# Sequence changes in a minibinder against Skp

The target is Skp, the periplasmic chaperone for outer membrane proteins, from Prevotellaceae.

Target sequence: MKKFLLVIFACIAMAAQAQDNAPALKFGYLSYDLALKSMKEYATVQMRMDSLRSAFNAEMQRVEDEFNRKYEDFLEGQKDFPRTILLKRQTELQEMMQKNIDFKQQLQRELTDTEAQLMAPLRIHLNEAIATIAREQGLALVINTDANACPFIEPAMGVDVNELVVKKLNR

Starting minibinder sequence: SIREAIAEANRLINKTDNVEYAQALADYGYALLFYSSAKDNGEDDPEIEAKFKKAKKALEEFAKTASPEDREDIEKLLGLV

This is the structural model for those sequences.
């Protein structure tokens, strides 16, 4: 009698515990951009990009000054040029303006490509940290709140993982 | 002045990341180069004048859909001539 009642009680408790342990969809959320910008390596990447932008801006200023100097030389001499030489000098200035546009475009592509290359390992590290925190917290997914992608999150139903992720990244 | 306008066009070319705008500015600068030279040599050339008017009109058309900043820059540039 006592052993049979204990078995029934244990079955009820296991059924209740199994019901409590039923798989539930739990989610986390964070701002991916805020987490990325909070990484120590992010400051290093930005310092390097700032240095590169500064160097490119200085070169673009030199290119502008060179054109202006060549144009002033052309203005000073144009009255004395035979027509064939005048046309050649005008064509050279035109070609210089076009080369400067092409060079600026090349520099912008290099900035974009360089930043993408330097940021790629940070994004990998961030994604790994998010996955680790998600597993530790029992989360099925972690959603990104950037660009107002999630205008409402019920605080009692989701886990804000931003601080956990940032703390893990910067340890 | 034309001198100021060419220098400003070159400055704006170096400032902008918009390739189509930079090309329109360059075309205007090219037209000013030829226009200025023709005027200084006492030459009236209808082809040069037509190219200048075409390049000016292209910048005016760009300004209609440009950002407020670019529109203001174009209006200032065109006012130098």
């Amino acid at each position: 009698m006592k052993k049979f009642l204990l078995v029934i009680f244990a079955c009820i408790a296991m059924a209740a515990q199994a019901q409590d342990n039923a798989p539930a969809l739990k989610f986390g959320y964070l701002s991916y951009d805020l987490a990325l910008k909070s990484m120590k390596e992010y400051a290093t990447v930005q310092m390097r990009m700032d240095s590169l932008r500064s160097a490119f801006n200085a070169e673009m200023q030199r290119v502008e000054d060179e054109f202006n100097r060549k144009y002033e030389d052309f203005l000073e001499g144009q009255k004395d040029f035979p027509r064939t030489i005048l046309l050649k000098r005008q064509t050279e200035l035109q070609e210089m303006m076009q080369k400067n546009i092409d060079f600026k475009q090349q520099l912008q592509r290099e900035l974009t490509d360089t930043e993408a290359q330097l940021m790629a390992p940070l994004r990998i590290h961030l994604n790994e940290a998010i996955a680790t925190i998600a597993r530790e917290q029992g989360l099925a997914l972690v959603i990104n709140t950037d660009a107002n992608a999630c205008p409402f999150i019920e605080p009692a139903m989701g886990v804000d993982v931003n601080e956990l992720v940032v703390k893990k990244l910067n340890r | 002045s034309i001198r100021e306008a060419i220098a400003e066009a070159n400055r704006l070319i170096n400032k902008t990341d918009n390739v189509e705008y930079a090309q329109a500015l360059a075309d205007y600068g090219y037209a000013l180069l030829f226009y200025s030279s023709a005027k200084d040599n006492g030459e009236d050339d209808p082809e040069i004048e037509a190219k200048f008017k075409k390049a000016k009109k292209a910048l005016e058309e760009f300004a209609k859909t440009a950002s407020p900043e670019d529109r203001e820059d174009i209006e200032k540039l065109l006012g130098l001539v």

All structures and effects on binding described here are inferred by computation, and none has been measured.

## 1. Mutant p.Asn41Leu

Asn41, in helix 2 of the binder, becomes leucine. The starting design cannot be placed reliably on the target, so the asparagine has no assignable contacts. Predicted affinity rises, and the mutant becomes the parent, the design on which further changes are made. The binder now adopts a defined pose, with Leu41 against target Gln78 and Lys79. Leucine may suit the aliphatic stems of these polar residues, although simply removing asparagine, a poor helix former, could also matter.

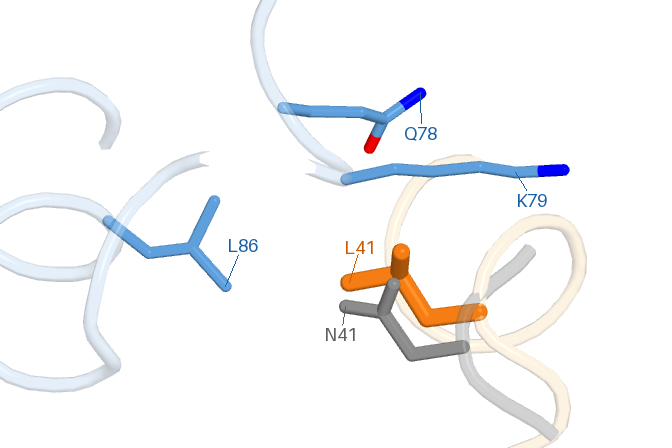
The p.Asn41Leu change, with the old side chain in gray, the new one in orange, and target Gln78, Lys79 and Leu86 in blue. Here and below, any dashes link polar atoms that lie close in one sampled model; the discussion ignores those that don't recur across predictions.

## 2. Mutant p.Leu41Tyr

Tyrosine replaces binder Leu41, which rests on target Gln78 and Lys79. By the score, the mutant is about level with the parent, and leucine stays. The ring lies against target Leu86 instead. Elsewhere, binder Asp17 gains a salt bridge to target Lys104, while binder Ile13 and Ala26 leave target Met97. These and other shifts may roughly cancel.

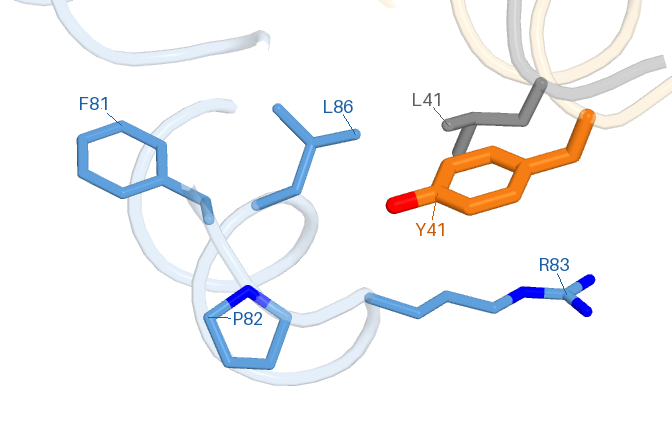
The p.Leu41Tyr change, with the old binder superposed on the new pose, beside target Phe81, Pro82, Arg83 and Leu86.

## 3. Mutant p.Asn10Tyr + p.Tyr30His

Two binder helices change together. Asn10, in helix 1, lies against target Phe67. Tyr30, in helix 2, covers target Gln94, Met97 and Gln98 and hydrogen-bonds to the side chain and backbone of Gln98. The pair is computed to be unfavorable and is dropped. No reliable pose remains to explain the result. Tyrosine may crowd position 10, or histidine may cover too little surface at position 30, but the effects cannot be separated.

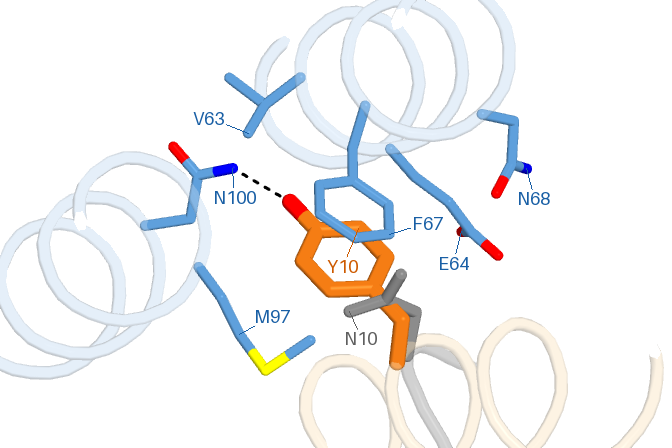
The p.Asn10Tyr change, with target Val63, Glu64, Phe67, Asn68, Met97 and Asn100.

## 4. Mutant p.Arg11Pro + p.Asp17Asn

Binder Arg11, which leans on target Glu64 from helix 1, becomes proline. Asp17, which hydrogen-bonds to target Gln108 from the binder's following loop, becomes asparagine. Predicted affinity falls, so the parent is retained. The binder's placement is again uncertain. Proline is the likelier cause, since it lacks the backbone amide hydrogen that a helix needs, though this mutant does not isolate it.

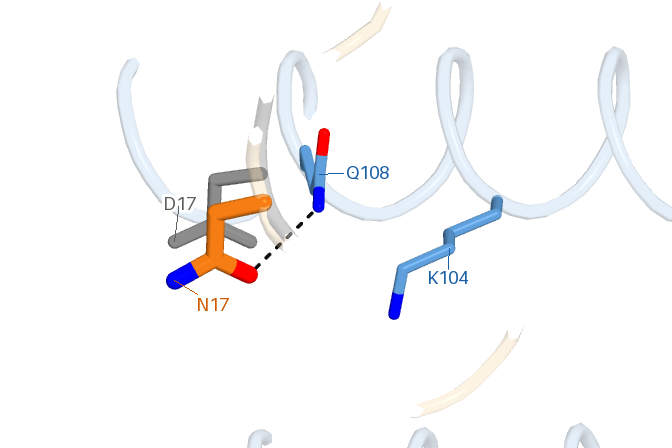
The p.Asp17Asn change beside target Lys104 and Gln108.

## 5. Mutant p.Ala7Tyr

In binder helix 1, Ala7 only grazes target Glu64 and Asn68. Replacing it with tyrosine is predicted to stabilize the complex greatly, and this mutant becomes the parent. Tyr7 lies across target Asn68, Tyr71 and Glu72 and hydrogen-bonds to Glu72. Nearby, binder Asn10 gains hydrogen bonds to target Asn68 and the Glu64 backbone, although binder Asn14 loses its bonds to target Met60 and Glu64. The ring probably fills space that alanine leaves empty, and its hydroxyl suits the polar edge of this patch.

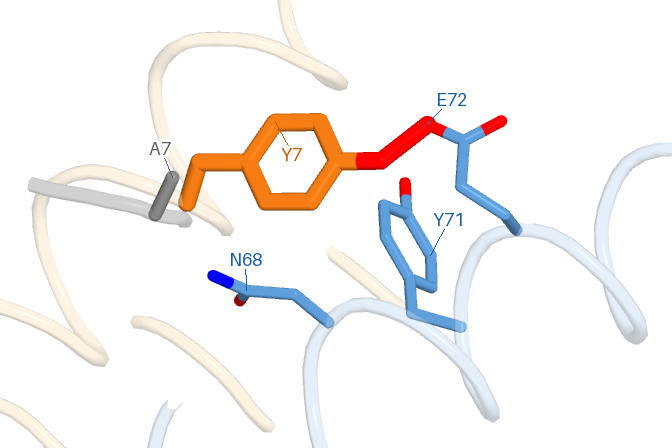
The p.Ala7Tyr change, with target Asn68, Tyr71 and Glu72.

## 6. Mutant p.Ala26Lys

Lysine takes the place of Ala26, a binder helix 2 residue in marginal contact with target Met97 and Ile101. Predicted affinity is essentially unchanged, and alanine is kept. Lys26 extends along target Gln94, Met97, Gln98 and Ile101, but binder Tyr30 loses contact with Met97 and its hydrogen bond to the Gln94 backbone. The two binder side chains, a helical turn apart, may compete for the same surface.

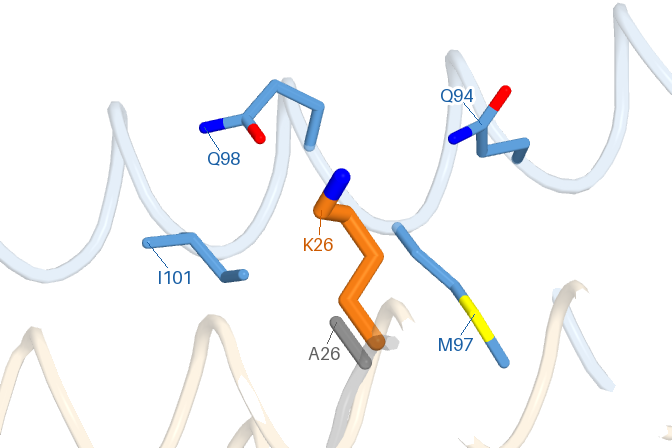
The p.Ala26Lys change among target Gln94, Met97, Gln98 and Ile101.

## 7. Mutant p.Lys15Gln

At the end of binder helix 1, Lys15 hydrogen-bonds through its backbone to target Lys104. The change to glutamine is computed to be neutral and is not carried forward. Gln15 only brushes Lys104, while binder Ala26 settles against target Met97. The lost backbone bond apparently contributes little, or small adjustments elsewhere make up for it.

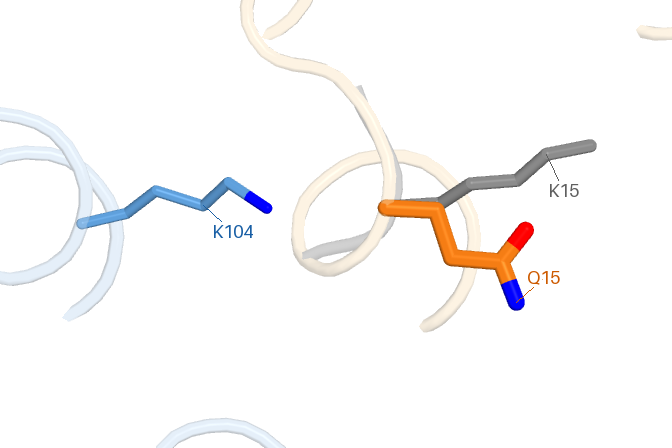
The p.Lys15Gln change next to target Lys104.

## 8. Mutant p.Leu41Val

Binder Leu41, which in the current parent merely skims target Leu86, is shortened to valine. The score does not clearly distinguish the two designs, so the parent stands. Val41 has no persistent target contact, and binder Asp40 loses its hydrogen bond to target Gln78. With leucine, tyrosine and valine performing alike, the earlier gain at this position seems unlikely to depend on one exact fit.

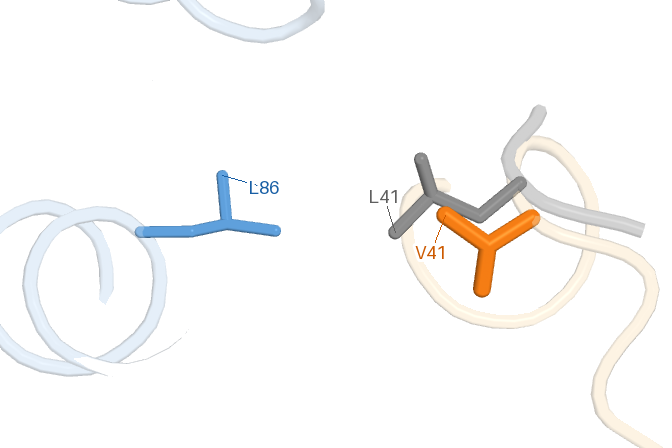
The p.Leu41Val change, with target Leu86.

## 9. Mutant p.Asp17Thr

Threonine replaces the binder's loop residue Asp17, which now forms a salt bridge with target Lys104 and a hydrogen bond with Gln108. The mutant is inferior by the score and is set aside. Thr17 scarcely reaches Gln108. Binder Lys15 also loses its backbone bond to target Lys104, and binder Ala22 leaves target Ile101. Uncharged and branched close to the backbone, threonine keeps neither of aspartate's polar interactions, which probably loosens this end of the interface.

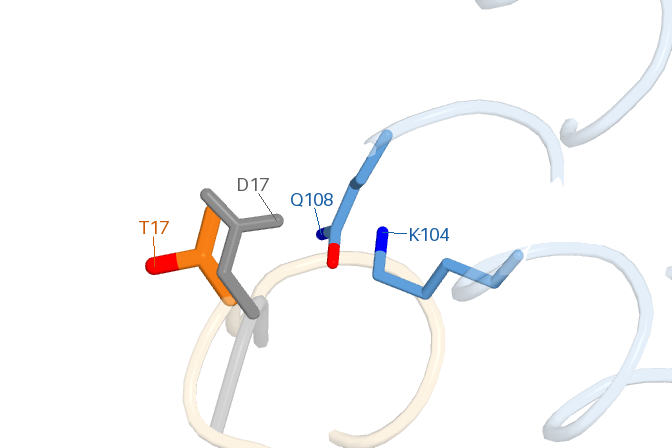
The p.Asp17Thr change near target Lys104 and Gln108.

## 10. Mutant p.Ala26Ser

Binder Ala26, at the fringe of target Met97 and Ile101, gains a hydroxyl by becoming serine. The change is predicted neither to stabilize nor to destabilize the complex appreciably, and it is not kept. Ser26 makes only glancing contact with target Gln94, Met97, Gln98 and Ile101. Binder Tyr30 loses its hydrogen bonds and its contact with Met97, while the backbone of binder Leu33 gains a bond to target Gln90. This region appears to tolerate some rearrangement.

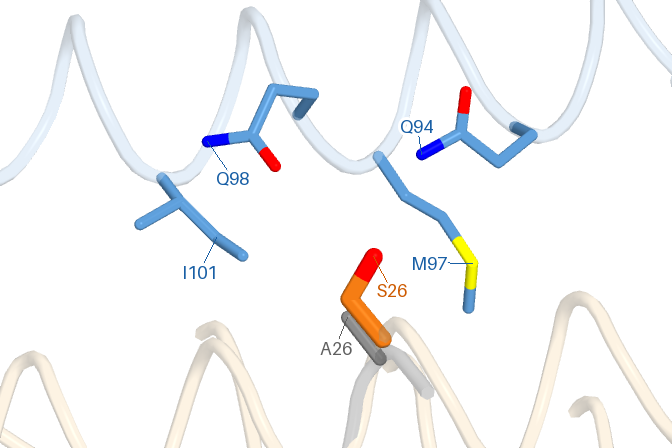
The p.Ala26Ser change, with target Gln94, Met97, Gln98 and Ile101.

## 11. Mutant p.Asn14Trp

Tryptophan is introduced in binder helix 1 at Asn14, which sits against target Met60 and bonds through its backbone to target Lys104. Predicted affinity falls, leaving the parent in place. Trp14 keeps these contacts and adds target Val63, Glu64, Asn100 and Phe103. However, binder Asn10 loses its hydrogen bonds to target Glu64 and Asn68, and binder Ile13 parts from target Met97. The bulky indole may wedge the helix away from its other partners, costing more than the added surface returns.

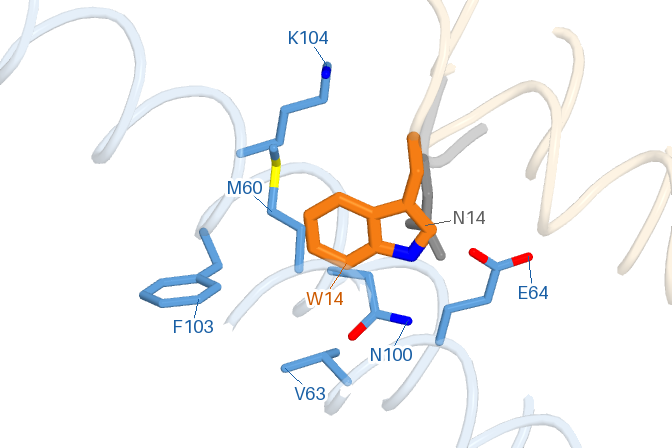
The p.Asn14Trp change among target Met60, Val63, Glu64, Asn100, Phe103 and Lys104.

## 12. Mutant p.Ile13Leu

Ile13, in binder helix 1, nestles against target Met97 and Ile101. Its isomer leucine is predicted to destabilize the complex, so isoleucine remains. Leu13 retains only Ile101, and binder Lys15 and Asp17 lose their polar links to the target's Lys104 and Gln108 region. Because size and hydrophobicity hardly differ, side-chain shape is the likely cause: isoleucine's branching may fit Met97 while holding the adjacent loop in position.

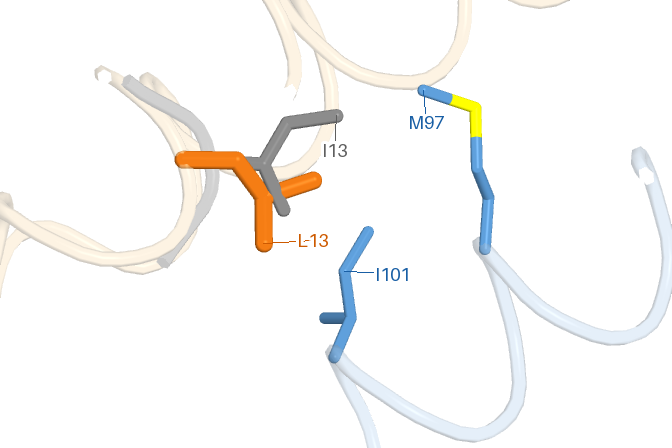
The p.Ile13Leu change beside target Met97 and Ile101.

## 13. Mutant p.Tyr7Ser + p.Asp17Gln

Serine replaces binder Tyr7, which spans target Asn68, Tyr71 and Glu72, and glutamine replaces binder Asp17, the partner of target Lys104 and Gln108. Together they are computed to be strongly unfavorable, and neither is kept. Ser7 hardly reaches target Glu64 and Asn68, Gln17 only grazes Gln108, and binder Asn10 loses its hydrogen bonds. The earlier single changes at positions 7 and 17 suggest that both sites contribute to the loss, in unknown proportions.

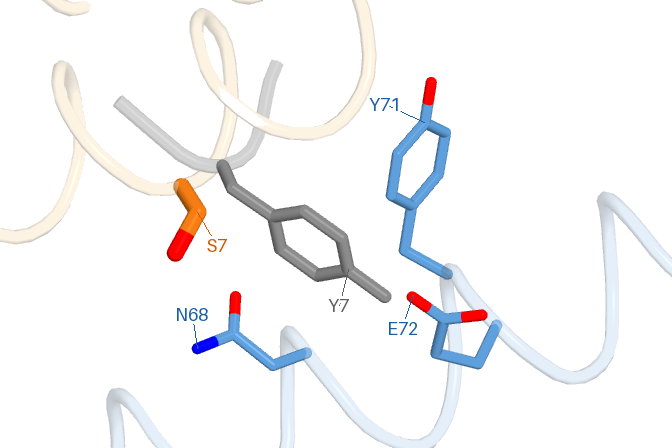
The p.Tyr7Ser change, with target Asn68, Tyr71 and Glu72.

## 14. Mutant p.Val19Met

Near the start of binder helix 2, Val19 contacts target Gln105. With methionine here, predicted affinity holds about steady, and the parent is unchanged. The longer, flexible chain reaches target Ile101, Lys104 and Gln108 as well. Meanwhile, binder Asn10 leaves target Phe67 and binder Arg11 leaves target Glu64, so gains around the methionine may be offset along helix 1.

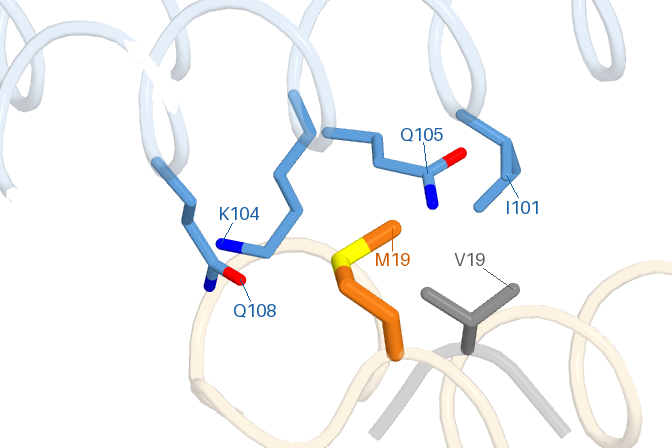
The p.Val19Met change near target Ile101, Lys104, Gln105 and Gln108.

## 15. Mutant p.Ile6Val + p.Asn14Val

Two residues of binder helix 1 become valine: Ile6, which lies on target Phe67 and Tyr71, and Asn14, which meets target Met60 and bonds through its backbone to Lys104. The mutant is superior by the score and becomes the parent. Val6 keeps the same aromatic partners, while Val14 preserves asparagine's contacts and adds target Glu64. Binder Leu33 loses contact with target Phe74 and Gln90. A compact nonpolar residue plausibly suits Met60 and the stem of Glu64 without tryptophan's crowding, but neither change can be credited alone.

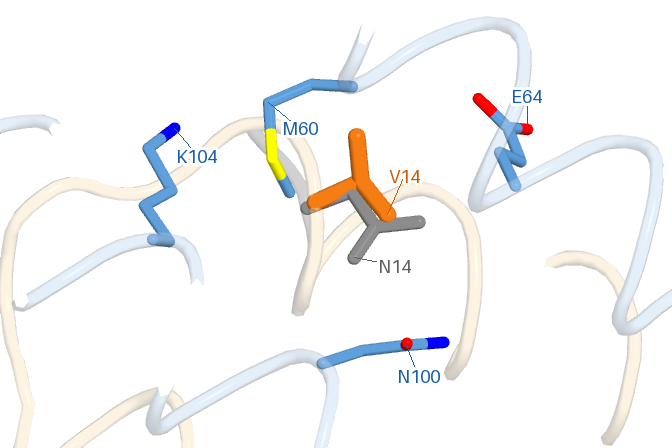
The p.Asn14Val change, with target Met60, Glu64, Asn100 and Lys104.

## 16. Mutant p.Asp17Asn + p.Tyr30Glu

Binder Asp17, salt-bridged to target Lys104, becomes asparagine. Binder Tyr30, which rests on target Gln94 and Met97 and hydrogen-bonds to Gln98 and the Gln94 backbone, becomes glutamate. The combination is computed to be roughly neutral and is not adopted. Asn17 lies against target Gln108 and hydrogen-bonds to it, and Glu30 does the same with Gln94. Unless the changes offset each other, neither the salt bridge nor the aromatic ring seems essential when a polar contact replaces it.

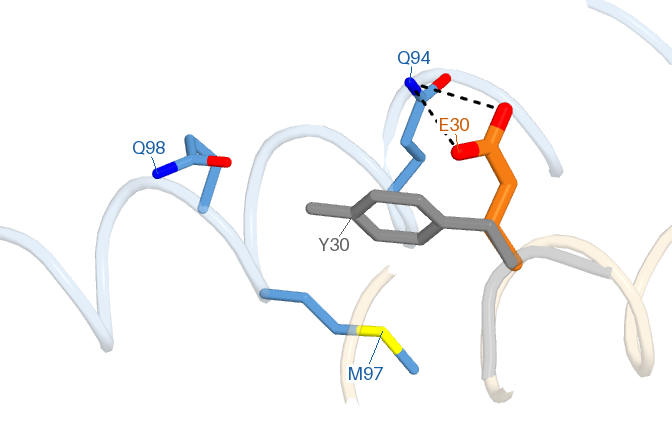
The p.Tyr30Glu change beside target Gln94, Met97 and Gln98.

## The resulting design and what Skp favors

The best design overall is mutant 15, which carries p.Ile6Val + p.Ala7Tyr + p.Asn14Val + p.Asn41Leu relative to the start. It is far superior to the starting design by the score, and its interface is predicted with confidence.

Final sequence: SIREAVYEANRLIVKTDNVEYAQALADYGYALLFYSSAKDLGEDDPEIEAKFKKAKKALEEFAKTASPEDREDIEKLLGLV

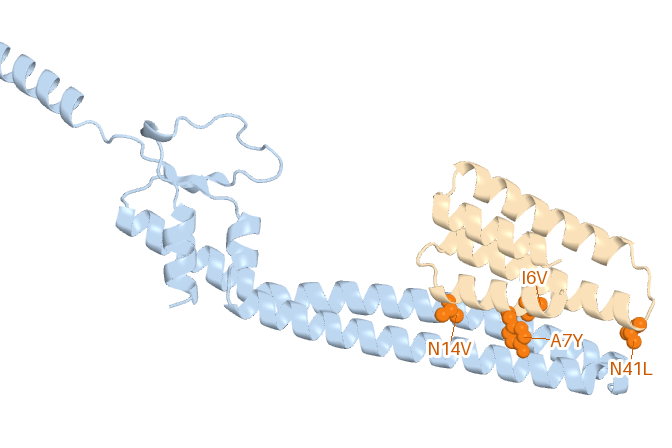
The whole final complex, with the target in pale blue, the binder in pale orange and the side chains that differ from the start as orange spheres.

The predictions favor a binder whose helix 1 fits closely against the target. The clearest preference is for tyrosine at position 7, covering target Asn68, Tyr71 and Glu72. Isoleucine is preferred to leucine at position 13, against target Met97 and Ile101. Valines at positions 6 and 14 are favored as a pair, the former on target Phe67 and Tyr71, the latter on Met60 and Glu64. Between them, binder Asn10 supplies hydrogen bonds that several inferior mutants lose. Loop position 17 appears to need a polar link to target Lys104 or Gln108, which aspartate provides and asparagine may also supply.

Helix 2 extends the interface through binder Tyr30, Leu33, Phe34 and Ser37, although the last three are untested. It tolerates the changes made at positions 19 and 26. At position 41, leucine is favored over asparagine, with tyrosine and valine comparable to leucine.

The predictions disfavor tryptophan at binder position 14, threonine at 17, a small residue at 7 and, probably, proline within helix 1. A larger side chain appears to help when it fills open space without displacing its neighbors from the target.